User: The target is a two-component system response regulator from the DPANN group.

Target sequence: MHSKIMIVDDEEDTVGLIKTLLKKEGYDVVTASSASECLKRLKEDGIDLILLDILMPEMSGRDLCIKLRKSREPYRGKIIYLSVIELLEYRKKYGKEELQKLNISDYITKPFDNRDLIRRVNAILA

Starting minibinder sequence: DAVAAKVKAAYSGIKRIYFLMLMTDPTLEELRALRAAVREKIAVLRAARRDPRLSPELRRRARRYLRHAHWYDRKILEAIREAEQ

Folding the sequences together gives this model.
């Protein structure tokens, strides 16, 4: 049985790269190109980890995360942010404690090193 | 390859400009400059969408990114309108 990871990102080349990397590691991978697609797919399968882009049009990854954690049937799995926004800038805008309050397991800045991404995903799902 | 990188950089750049707007509470003059920078990157996406030398897949990607880029442009324009009041 393999952990299932959802990649939520509106940039198709990024999704394709990460999917390839994670499938090679033996993970089951599903993808969503928007917040609404993410919500739909979560009804279908148990997801152990969401890799979540912050900057997406219409509903941002941050707004999606808030909705996921505070819904009537909350998503209780792991979330890693994967974003072009640097961690320090995120904390300056939203506060030092928000990542903890939303139970974000890690924050990975794009562009990323492929081996580093895999190592950090493995660490969270170990 | 090189053109795919330019398409991605243009779209990623638009998203980064939008976040800068959220971060810095820019003045009206700064908002107008940010919008001008976004519109230059939109022009890159428009050119890629219309370039018959590019693969159909890359042109479809540029079209999708252009639709999303217009969403960000509208948000910056809304901020400009609010600042003008």
């Amino acid at each position: 049985m393999h952990s299932k990871i959802m990649i939520v990102d509106d940039e198709e080349d990024t999704v394709g790269l990460i999917k390839t990397l994670l499938k090679k590691e033996g993970y089951d991978v599903v993808t969503a190109s928007s917040a609404s697609e993410c919500l739909k797919r979560l009804k279908e399968d148990g997801i152990d980890l969401i890799l979540l882009d912050i900057l997406m049009p219409e509903m941002s990854g941050r707004d999606l995360c808030i909705k996921l954690r505070k819904s009537r049937e909350p998503y209780r799995g792991k979330i890693i942010y994967l974003s072009v926004i640097e961690l320090l800038e995120y904390r300056k805008k939203y506060g030092k404690e928000e990542l903890q309050k939303l139970n974000i397991s890690d924050y990975i800045t794009k562009p990323f090193d492929n081996r580093d991404l895999i190592r950090r995903v493995n660490a969270i799902l170990a | 390859d090189a053109v795919a990188a330019k398409v991605k950089a243009a779209y990623s750049g638009i998203k980064r400009i939008y976040f800068l707007m959220l971060m810095t509470d820019p003045t009206l003059e700064e908002l107008r400059a940010l919008r001008a920078a976004v519109r230059e990157k939109i022009a890159v996406l428009r050119a890629a969408r219309r370039d018959p030398r590019l693969s159909p897949e890359l042109r479809r990607r540029a079209r999708r990114y252009l639709r999303h880029a217009h969403w960000y442009d509208r948000k910056i324009l809304e901020a400009i309108r609010e600042a003008e009041q």

Reply: All structures and binding outcomes here are predictions from modeled target–binder complexes, not measurements.

User: What does Glu29Ala do to the starting binder?

Reply: Predicted binding is essentially unchanged. Position 29, on the binder's second helix, makes no lasting contact with the target as either glutamate or alanine. Elsewhere, hydrogen bonds from binder Tyr65 and His68 to target Asp13 and Asp10 drop out at no apparent cost. The starting sequence remains the working design.

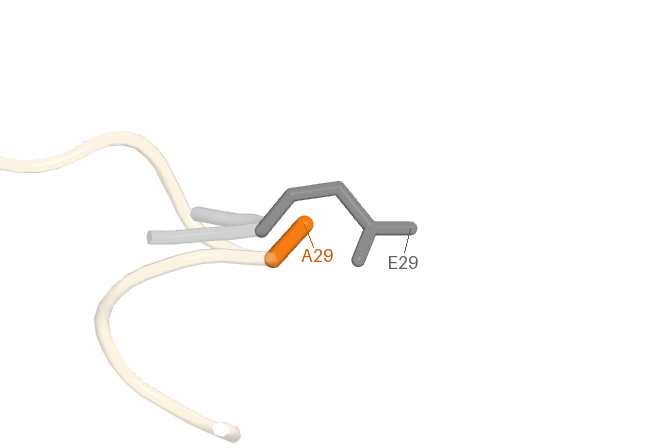
Glu29Ala, with the old side chain gray and the new one orange; target residues, blue in close-ups, are too distant to appear here. Here and below, any dashes link polar atoms that lie close in one sampled model; the text goes by what most predictions agree on, which may be fewer bonds.

User: What about Lys15Glu with His68Asn?

Reply: Predicted binding is sharply reduced. Lys15, on the binder's first helix, forms salt bridges with target Asp10, Glu11 and Asp53, while His68, on the third, contacts target Asp10 and Pro57. The new design cannot be placed reliably on the target. Glutamate is probably repelled by that acidic cluster, although this pair does not separate the two swaps.

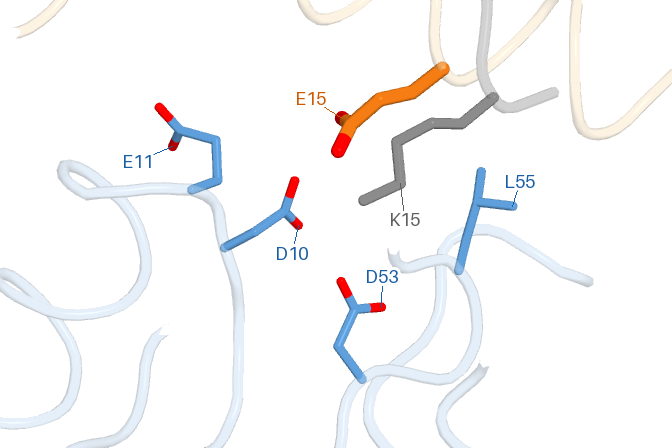
Lys15Glu beside target Asp10, Glu11, Asp53 and Leu55.

User: How do Tyr11Phe and Arg64Gln fare together?

Reply: This design underperforms in silico. Binder Tyr11, on the first helix, hydrogen-bonds to target Asp10, and Arg64, on the third, pairs with target Glu12. Phenylalanine lacks the hydroxyl and glutamine lacks the charge, so either loss could matter, but the modeled complex is too uncertain to show the new contacts.

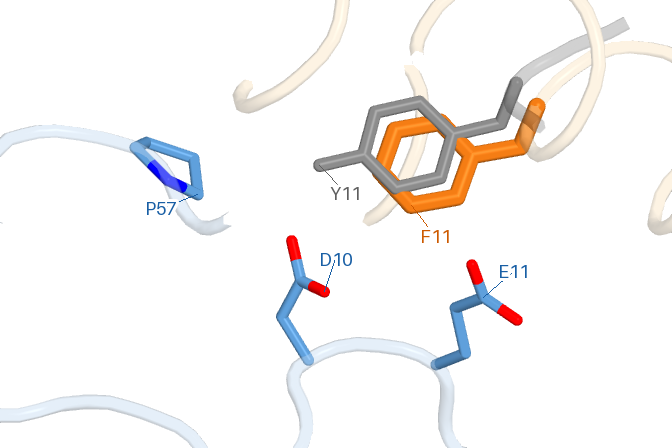
Tyr11Phe near target Asp10, Glu11 and Pro57.

User: And Lys15His with Arg64Ile?

Reply: It is a far poorer predicted binder, with no dependable bound arrangement. Both original side chains form salt bridges to the target. Histidine is shorter and mostly neutral, and isoleucine is nonpolar, so the binder probably loses attraction to the acidic surface at two places.

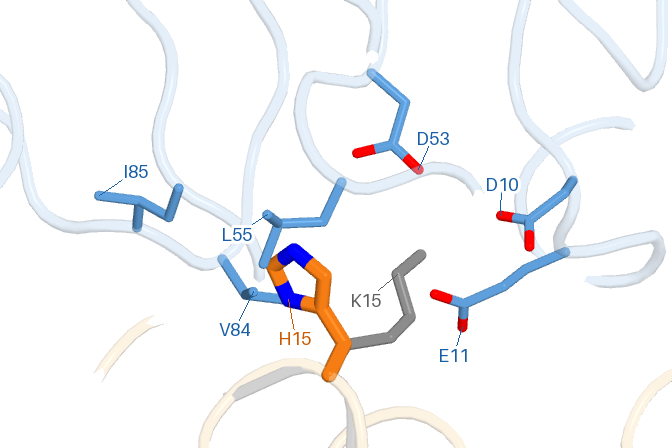
Lys15His, laid onto the earlier design's pose, with target Asp10, Glu11, Asp53 and Leu55.

User: What happens with Phe19Tyr?

Reply: Predicted binding is improved, and this becomes the working design. On the binder's first helix, Phe19 rests against target Leu55, Ile85 and Lys93. Tyrosine keeps the two hydrophobic partners and leaves Lys93, while binder Met23 now also reaches Ile85. The added hydroxyl shows no hydrogen bond to the target, so the contacts do not clearly explain the gain.

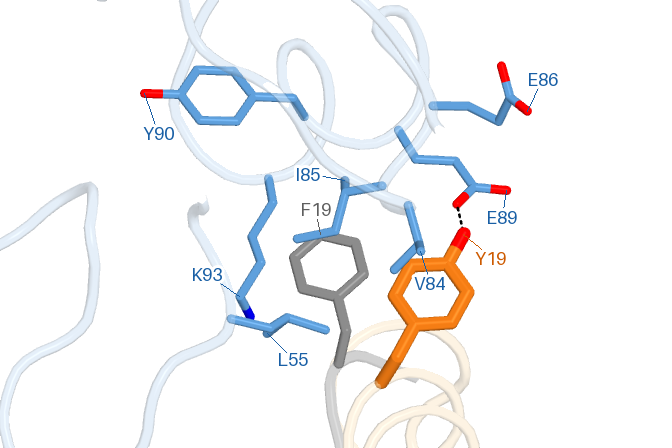
Phe19Tyr among target residues including Leu55, Ile85 and Lys93.

User: From there, what do Tyr11Arg and Tyr65Lys do?

Reply: They are predicted to weaken binding. Binder Tyr11 lies against target Asp10 and Glu11, and Tyr65, on the third helix, hydrogen-bonds to the backbone of target Glu12. Both replacements form salt bridges with Glu12 instead, and binder Lys8 and Ser12 lose hold of target Glu11. Extra positive charge seems a poor substitute for the tyrosines' specific contacts, even on an acidic surface.

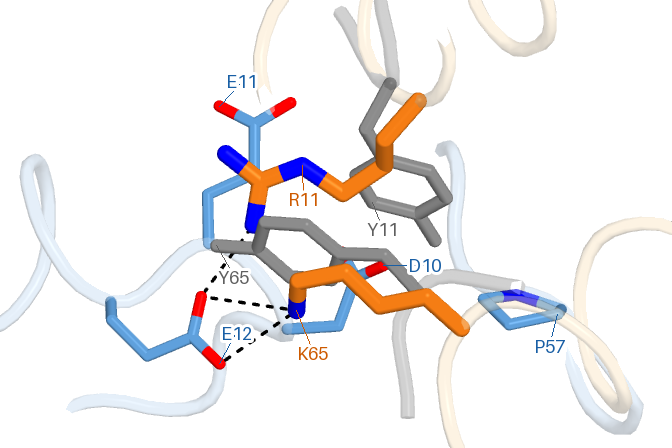
Tyr11Arg and Tyr65Lys with target Asp10, Glu11, Glu12 and Pro57.

User: What about Lys15His alone?

Reply: Predicted binding is greatly reduced, and no trustworthy complex emerges. Besides its salt bridges, binder Lys15 touches target Leu55 and hydrogen-bonds to its backbone. This swap isolates the position, suggesting that the site depends on lysine's long reach and charged tip.

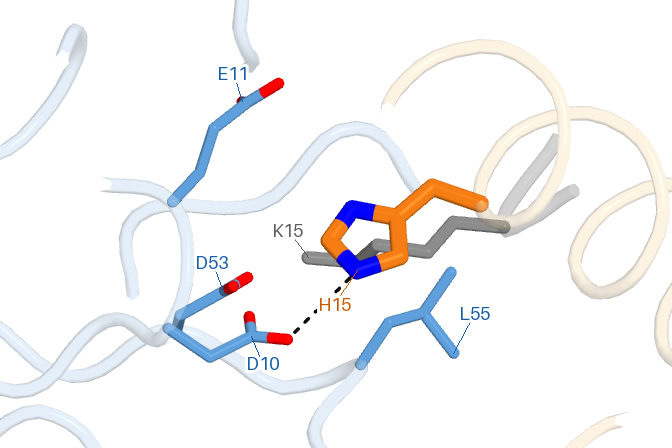
Lys15His beside target Asp10, Glu11, Asp53 and Leu55.

User: How does Lys15Met with Trp71Lys compare?

Reply: It underperforms by a wide margin in silico, leaving the binder's placement uncertain. Methionine approaches lysine's length but cannot form salt bridges, which probably matters here. The other swap removes a broad ring on the binder's third helix that covers target Pro57 and Glu58, so both may contribute.

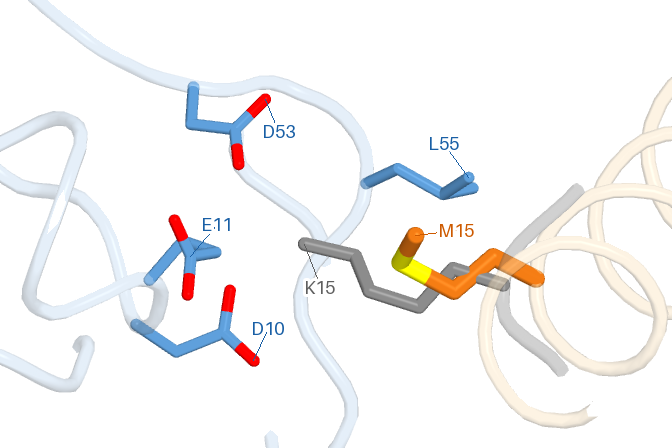
Lys15Met with target Asp10, Glu11, Asp53 and Leu55.

User: What does Tyr19Met do?

Reply: Predicted binding stays about the same. Methionine sits against target Leu55 and Ile85 just as tyrosine does, suggesting that this hydrophobic patch does not require an aromatic ring. The working design keeps Tyr19.

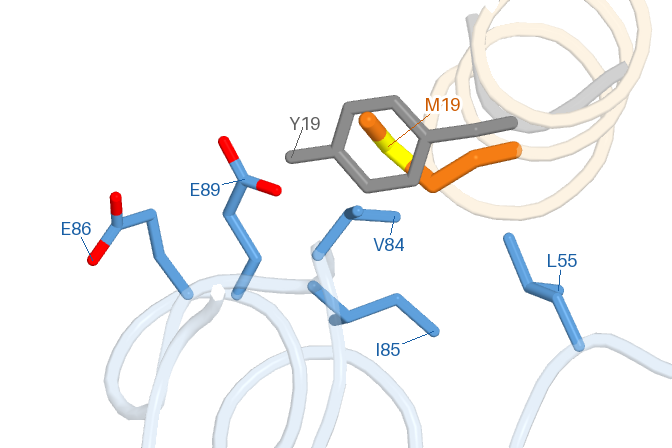
Tyr19Met near target Leu55, Val84 and Ile85.

User: And Tyr65His with Trp71Tyr?

Reply: This is a poorer predicted binder. His65 gives up tyrosine's hydrogen bond to the backbone of target Glu12 and only grazes Asp10, while binder Tyr71 retains tryptophan's contacts with target Pro57 and Glu58. Binder Lys8 and Ser12 also disengage from target Glu11. A looser fit along the acidic stretch may explain the result, but neither swap can be singled out.

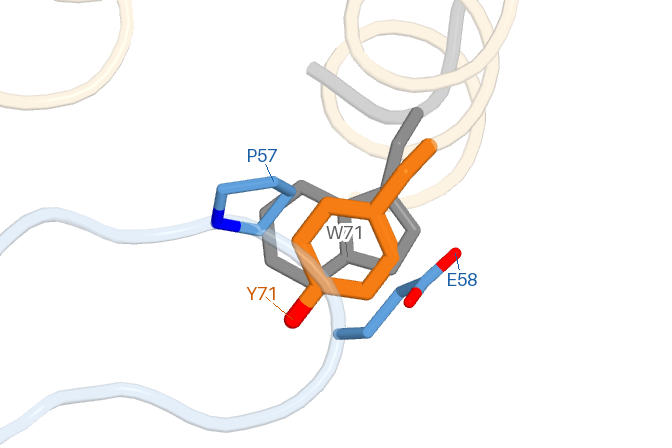
Trp71Tyr beside target Pro57 and Glu58.

User: What comes of Lys8Ser with His68Asn?

Reply: The pair outperforms the working design in silico, and both swaps carry forward. On the binder's first helix, Ser8 hydrogen-bonds to target Asp13, whereas lysine leans on that residue and forms a salt bridge with Glu11. Binder Asn68 keeps histidine's contact with target Pro57. Small polar side chains may fit these sites better, though their separate contributions are unknown. The result also points to Lys15Glu as the likely problem in its earlier pairing with His68Asn.

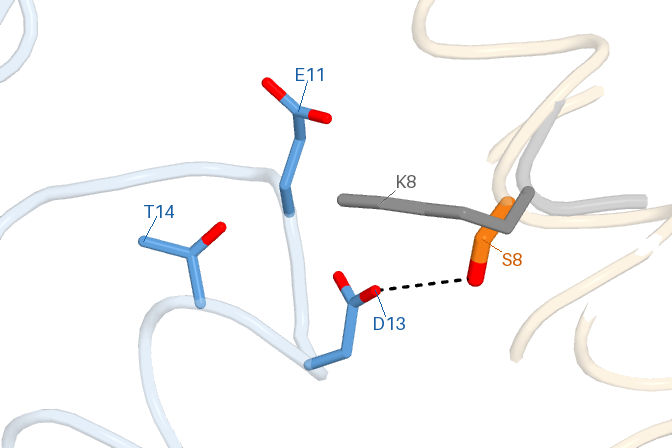
Lys8Ser near target Glu11, Asp13 and Thr14.

User: What is the effect of Trp71Ser?

Reply: Predicted binding is reduced. Serine hydrogen-bonds to target Glu58 but loses tryptophan's packing across Pro57 and Glu58. Even a new salt bridge from binder Arg74 to Glu58 does not compensate, which suggests that covering this loop is worth more than the added polar contacts.

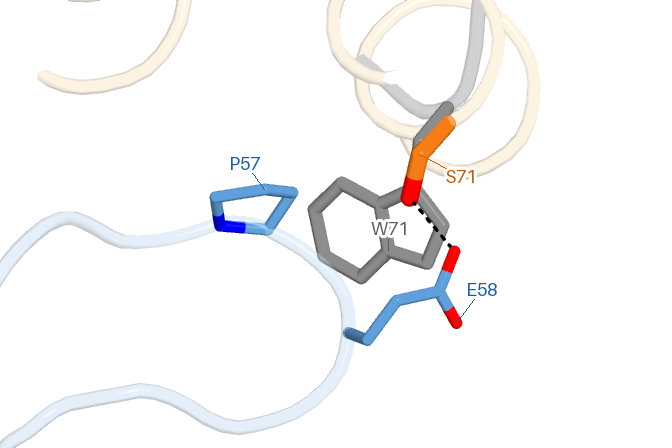
Trp71Ser with target Pro57 and Glu58.

User: How about Arg61Lys and Tyr65Met?

Reply: Together they are predicted to weaken binding. On the binder's third helix, Lys61 still touches target Glu12, but its salt bridge goes to Asp13 instead. Met65 finds no stable partner, losing tyrosine's contact with target Glu11 and its hydrogen bond to the Glu12 backbone. That loss is a plausible cause, though the swap is not isolated.

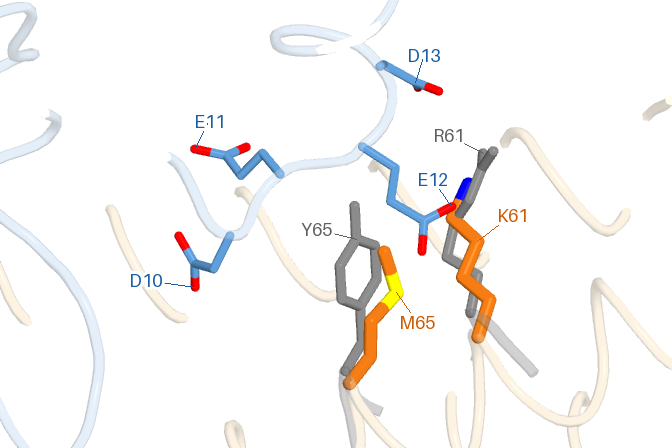
Arg61Lys and Tyr65Met along target Asp10, Glu11, Glu12 and Asp13.

User: What happens with Tyr11Asn?

Reply: The design is a much poorer predicted binder. Tyrosine hydrogen-bonds to target Asp10 and presses against both Asp10 and Glu11, whereas asparagine hardly reaches either. A polar group alone appears insufficient without the ring that fills the space and carries it to its partner.

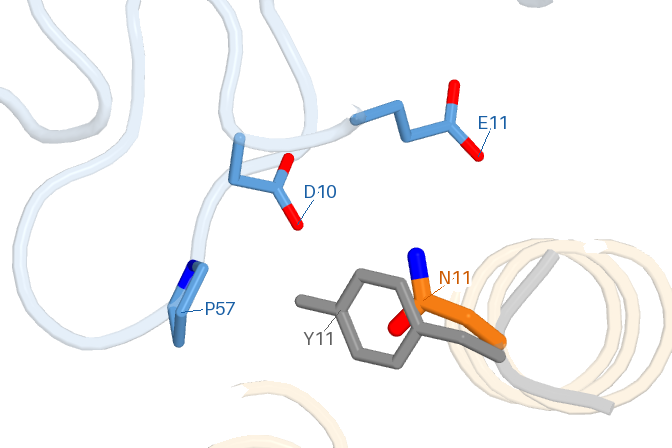
Tyr11Asn near target Asp10, Glu11 and Pro57.

User: And Thr24Ser with Asn68Tyr?

Reply: Predicted binding is effectively unchanged. Position 24, on the binder's first helix, has no persistent target contact either way. Binder Tyr68 touches target Asp10 as well as Pro57, and binder Arg67 gains a salt bridge to target Glu58. These extra contacts bring no clear advantage, and neither swap is kept.

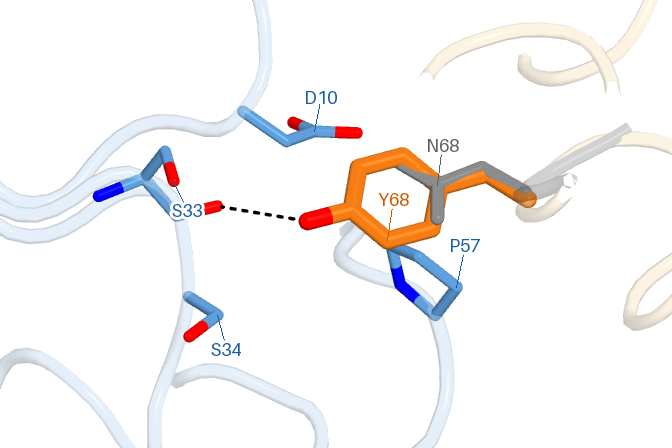
Asn68Tyr with target Asp10, Ser33, Ser34 and Pro57.

User: What do Tyr65His and Tyr72Leu do together?

Reply: This design roughly matches the working design in silico and does not replace it. Here His65 hydrogen-bonds to target Glu12, though it loses tyrosine's contact with Glu11. On the binder's third helix, Leu72 lets go of target Pro57, while binder Tyr18 settles against target Leu55 and Met56, perhaps compensating. The Glu12 bond may help explain why histidine is tolerated here, since the earlier His65 design lacks it.

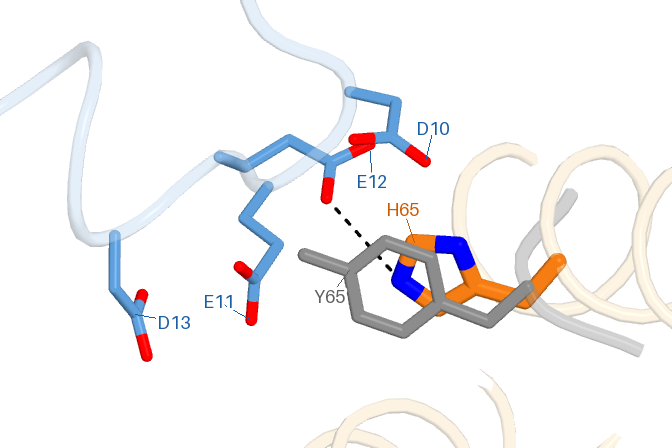
Tyr65His beside target Asp10, Glu11, Glu12 and Asp13.

User: How does Lys15Asn with Tyr19Phe fare?

Reply: Predicted binding is steeply reduced, with no reliable complex to inspect. Short, neutral asparagine cannot reproduce lysine's salt bridges to target Asp10, Glu11 and Asp53. Tyr19Phe also undoes an earlier gain beside target Leu55 and Ile85, but the size of the drop fits the other designs lacking Lys15.

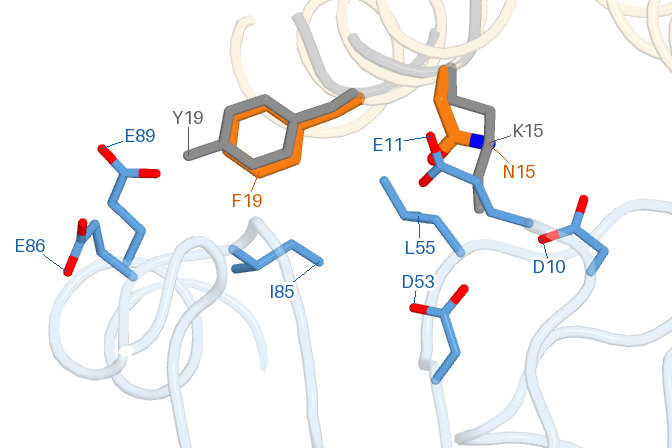
Lys15Asn and Tyr19Phe with target Asp10, Glu11, Asp53, Leu55 and Ile85.

User: What about Leu22Ile?

Reply: It leaves predicted binding about level, so Leu22 stays. This residue on the binder's first helix makes a backbone hydrogen bond to target Lys93, and isoleucine preserves it, as expected for a contact that does not use the side chain.

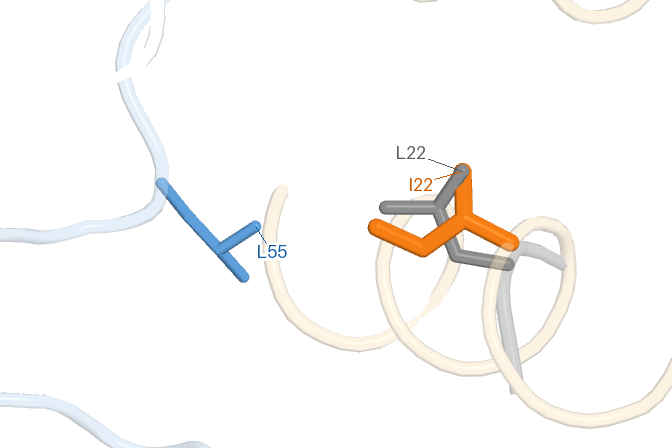
Leu22Ile near target Leu55.

User: What do Leu20Arg and Arg64Lys do?

Reply: They are predicted to strengthen binding, and both enter the working design. Position 20, on the binder's first helix, has no lasting target contact before or after. Lys64 keeps the salt bridge to target Glu12 but sheds arginine's packing there and its hydrogen bond to the Asp10 backbone. Meanwhile, binder Asn68 gains a hydrogen bond to target Asp10. The slimmer lysine may make room for that bond, but neither swap can be credited alone.

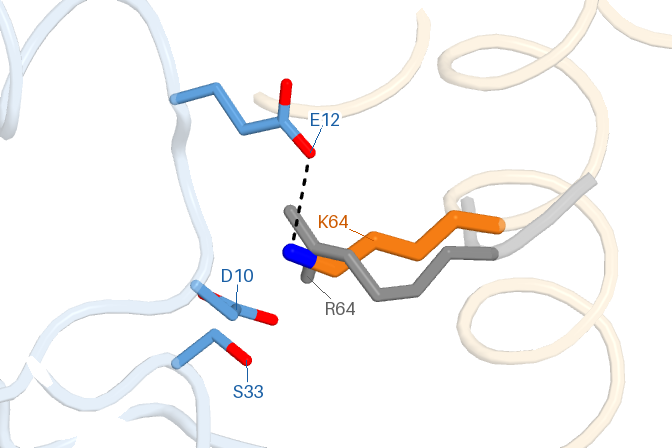
Arg64Lys with target Asp10, Glu12 and Ser33.

User: Which design is best overall?

Reply: The one carrying Lys8Ser, Phe19Tyr, Leu20Arg, Arg64Lys and His68Asn. It is a far better predicted binder than the starting design, and its interface is modeled with confidence.

Its sequence is: DAVAAKVSAAYSGIKRIYYRMLMTDPTLEELRALRAAVREKIAVLRAARRDPRLSPELRRRARKYLRNAHWYDRKILEAIREAEQ

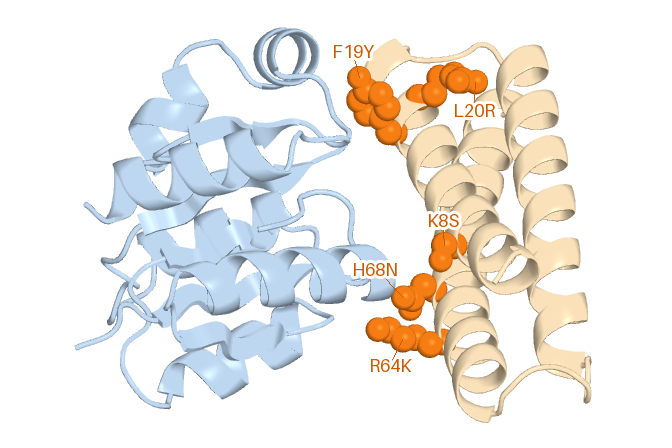
The whole final complex, with the target pale blue, the binder pale orange and the side chains that differ from the start as orange spheres.

User: So what does this target want from a binder?

Reply: Above all, the predictions favor lysine at binder position 15, reaching target Asp10, Glu11 and Asp53. They also favor Tyr11 against target Asp10 and Glu11, and the broad ring of Trp71 over target Pro57 and Glu58. Binder position 19 does best with tyrosine or methionine on target Leu55 and Ile85. Position 65 appears to need a hydrogen bond to target Glu12, which tyrosine supplies more consistently than histidine.

Around that core, the best design places small polar residues at binder positions 8 and 68, bonding to target Asp13 and Asp10, and basic residues at 60, 61 and 64, facing target Glu12. Support for these choices is less direct, since it comes from paired swaps or contacts alone.

The predictions argue against replacing binder Lys15, shrinking Tyr11 or Trp71 to small polar residues, or trading Tyr11 and Tyr65 for more positive charge. On this acidic surface, they favor precisely placed charge with aromatic side chains packed around it.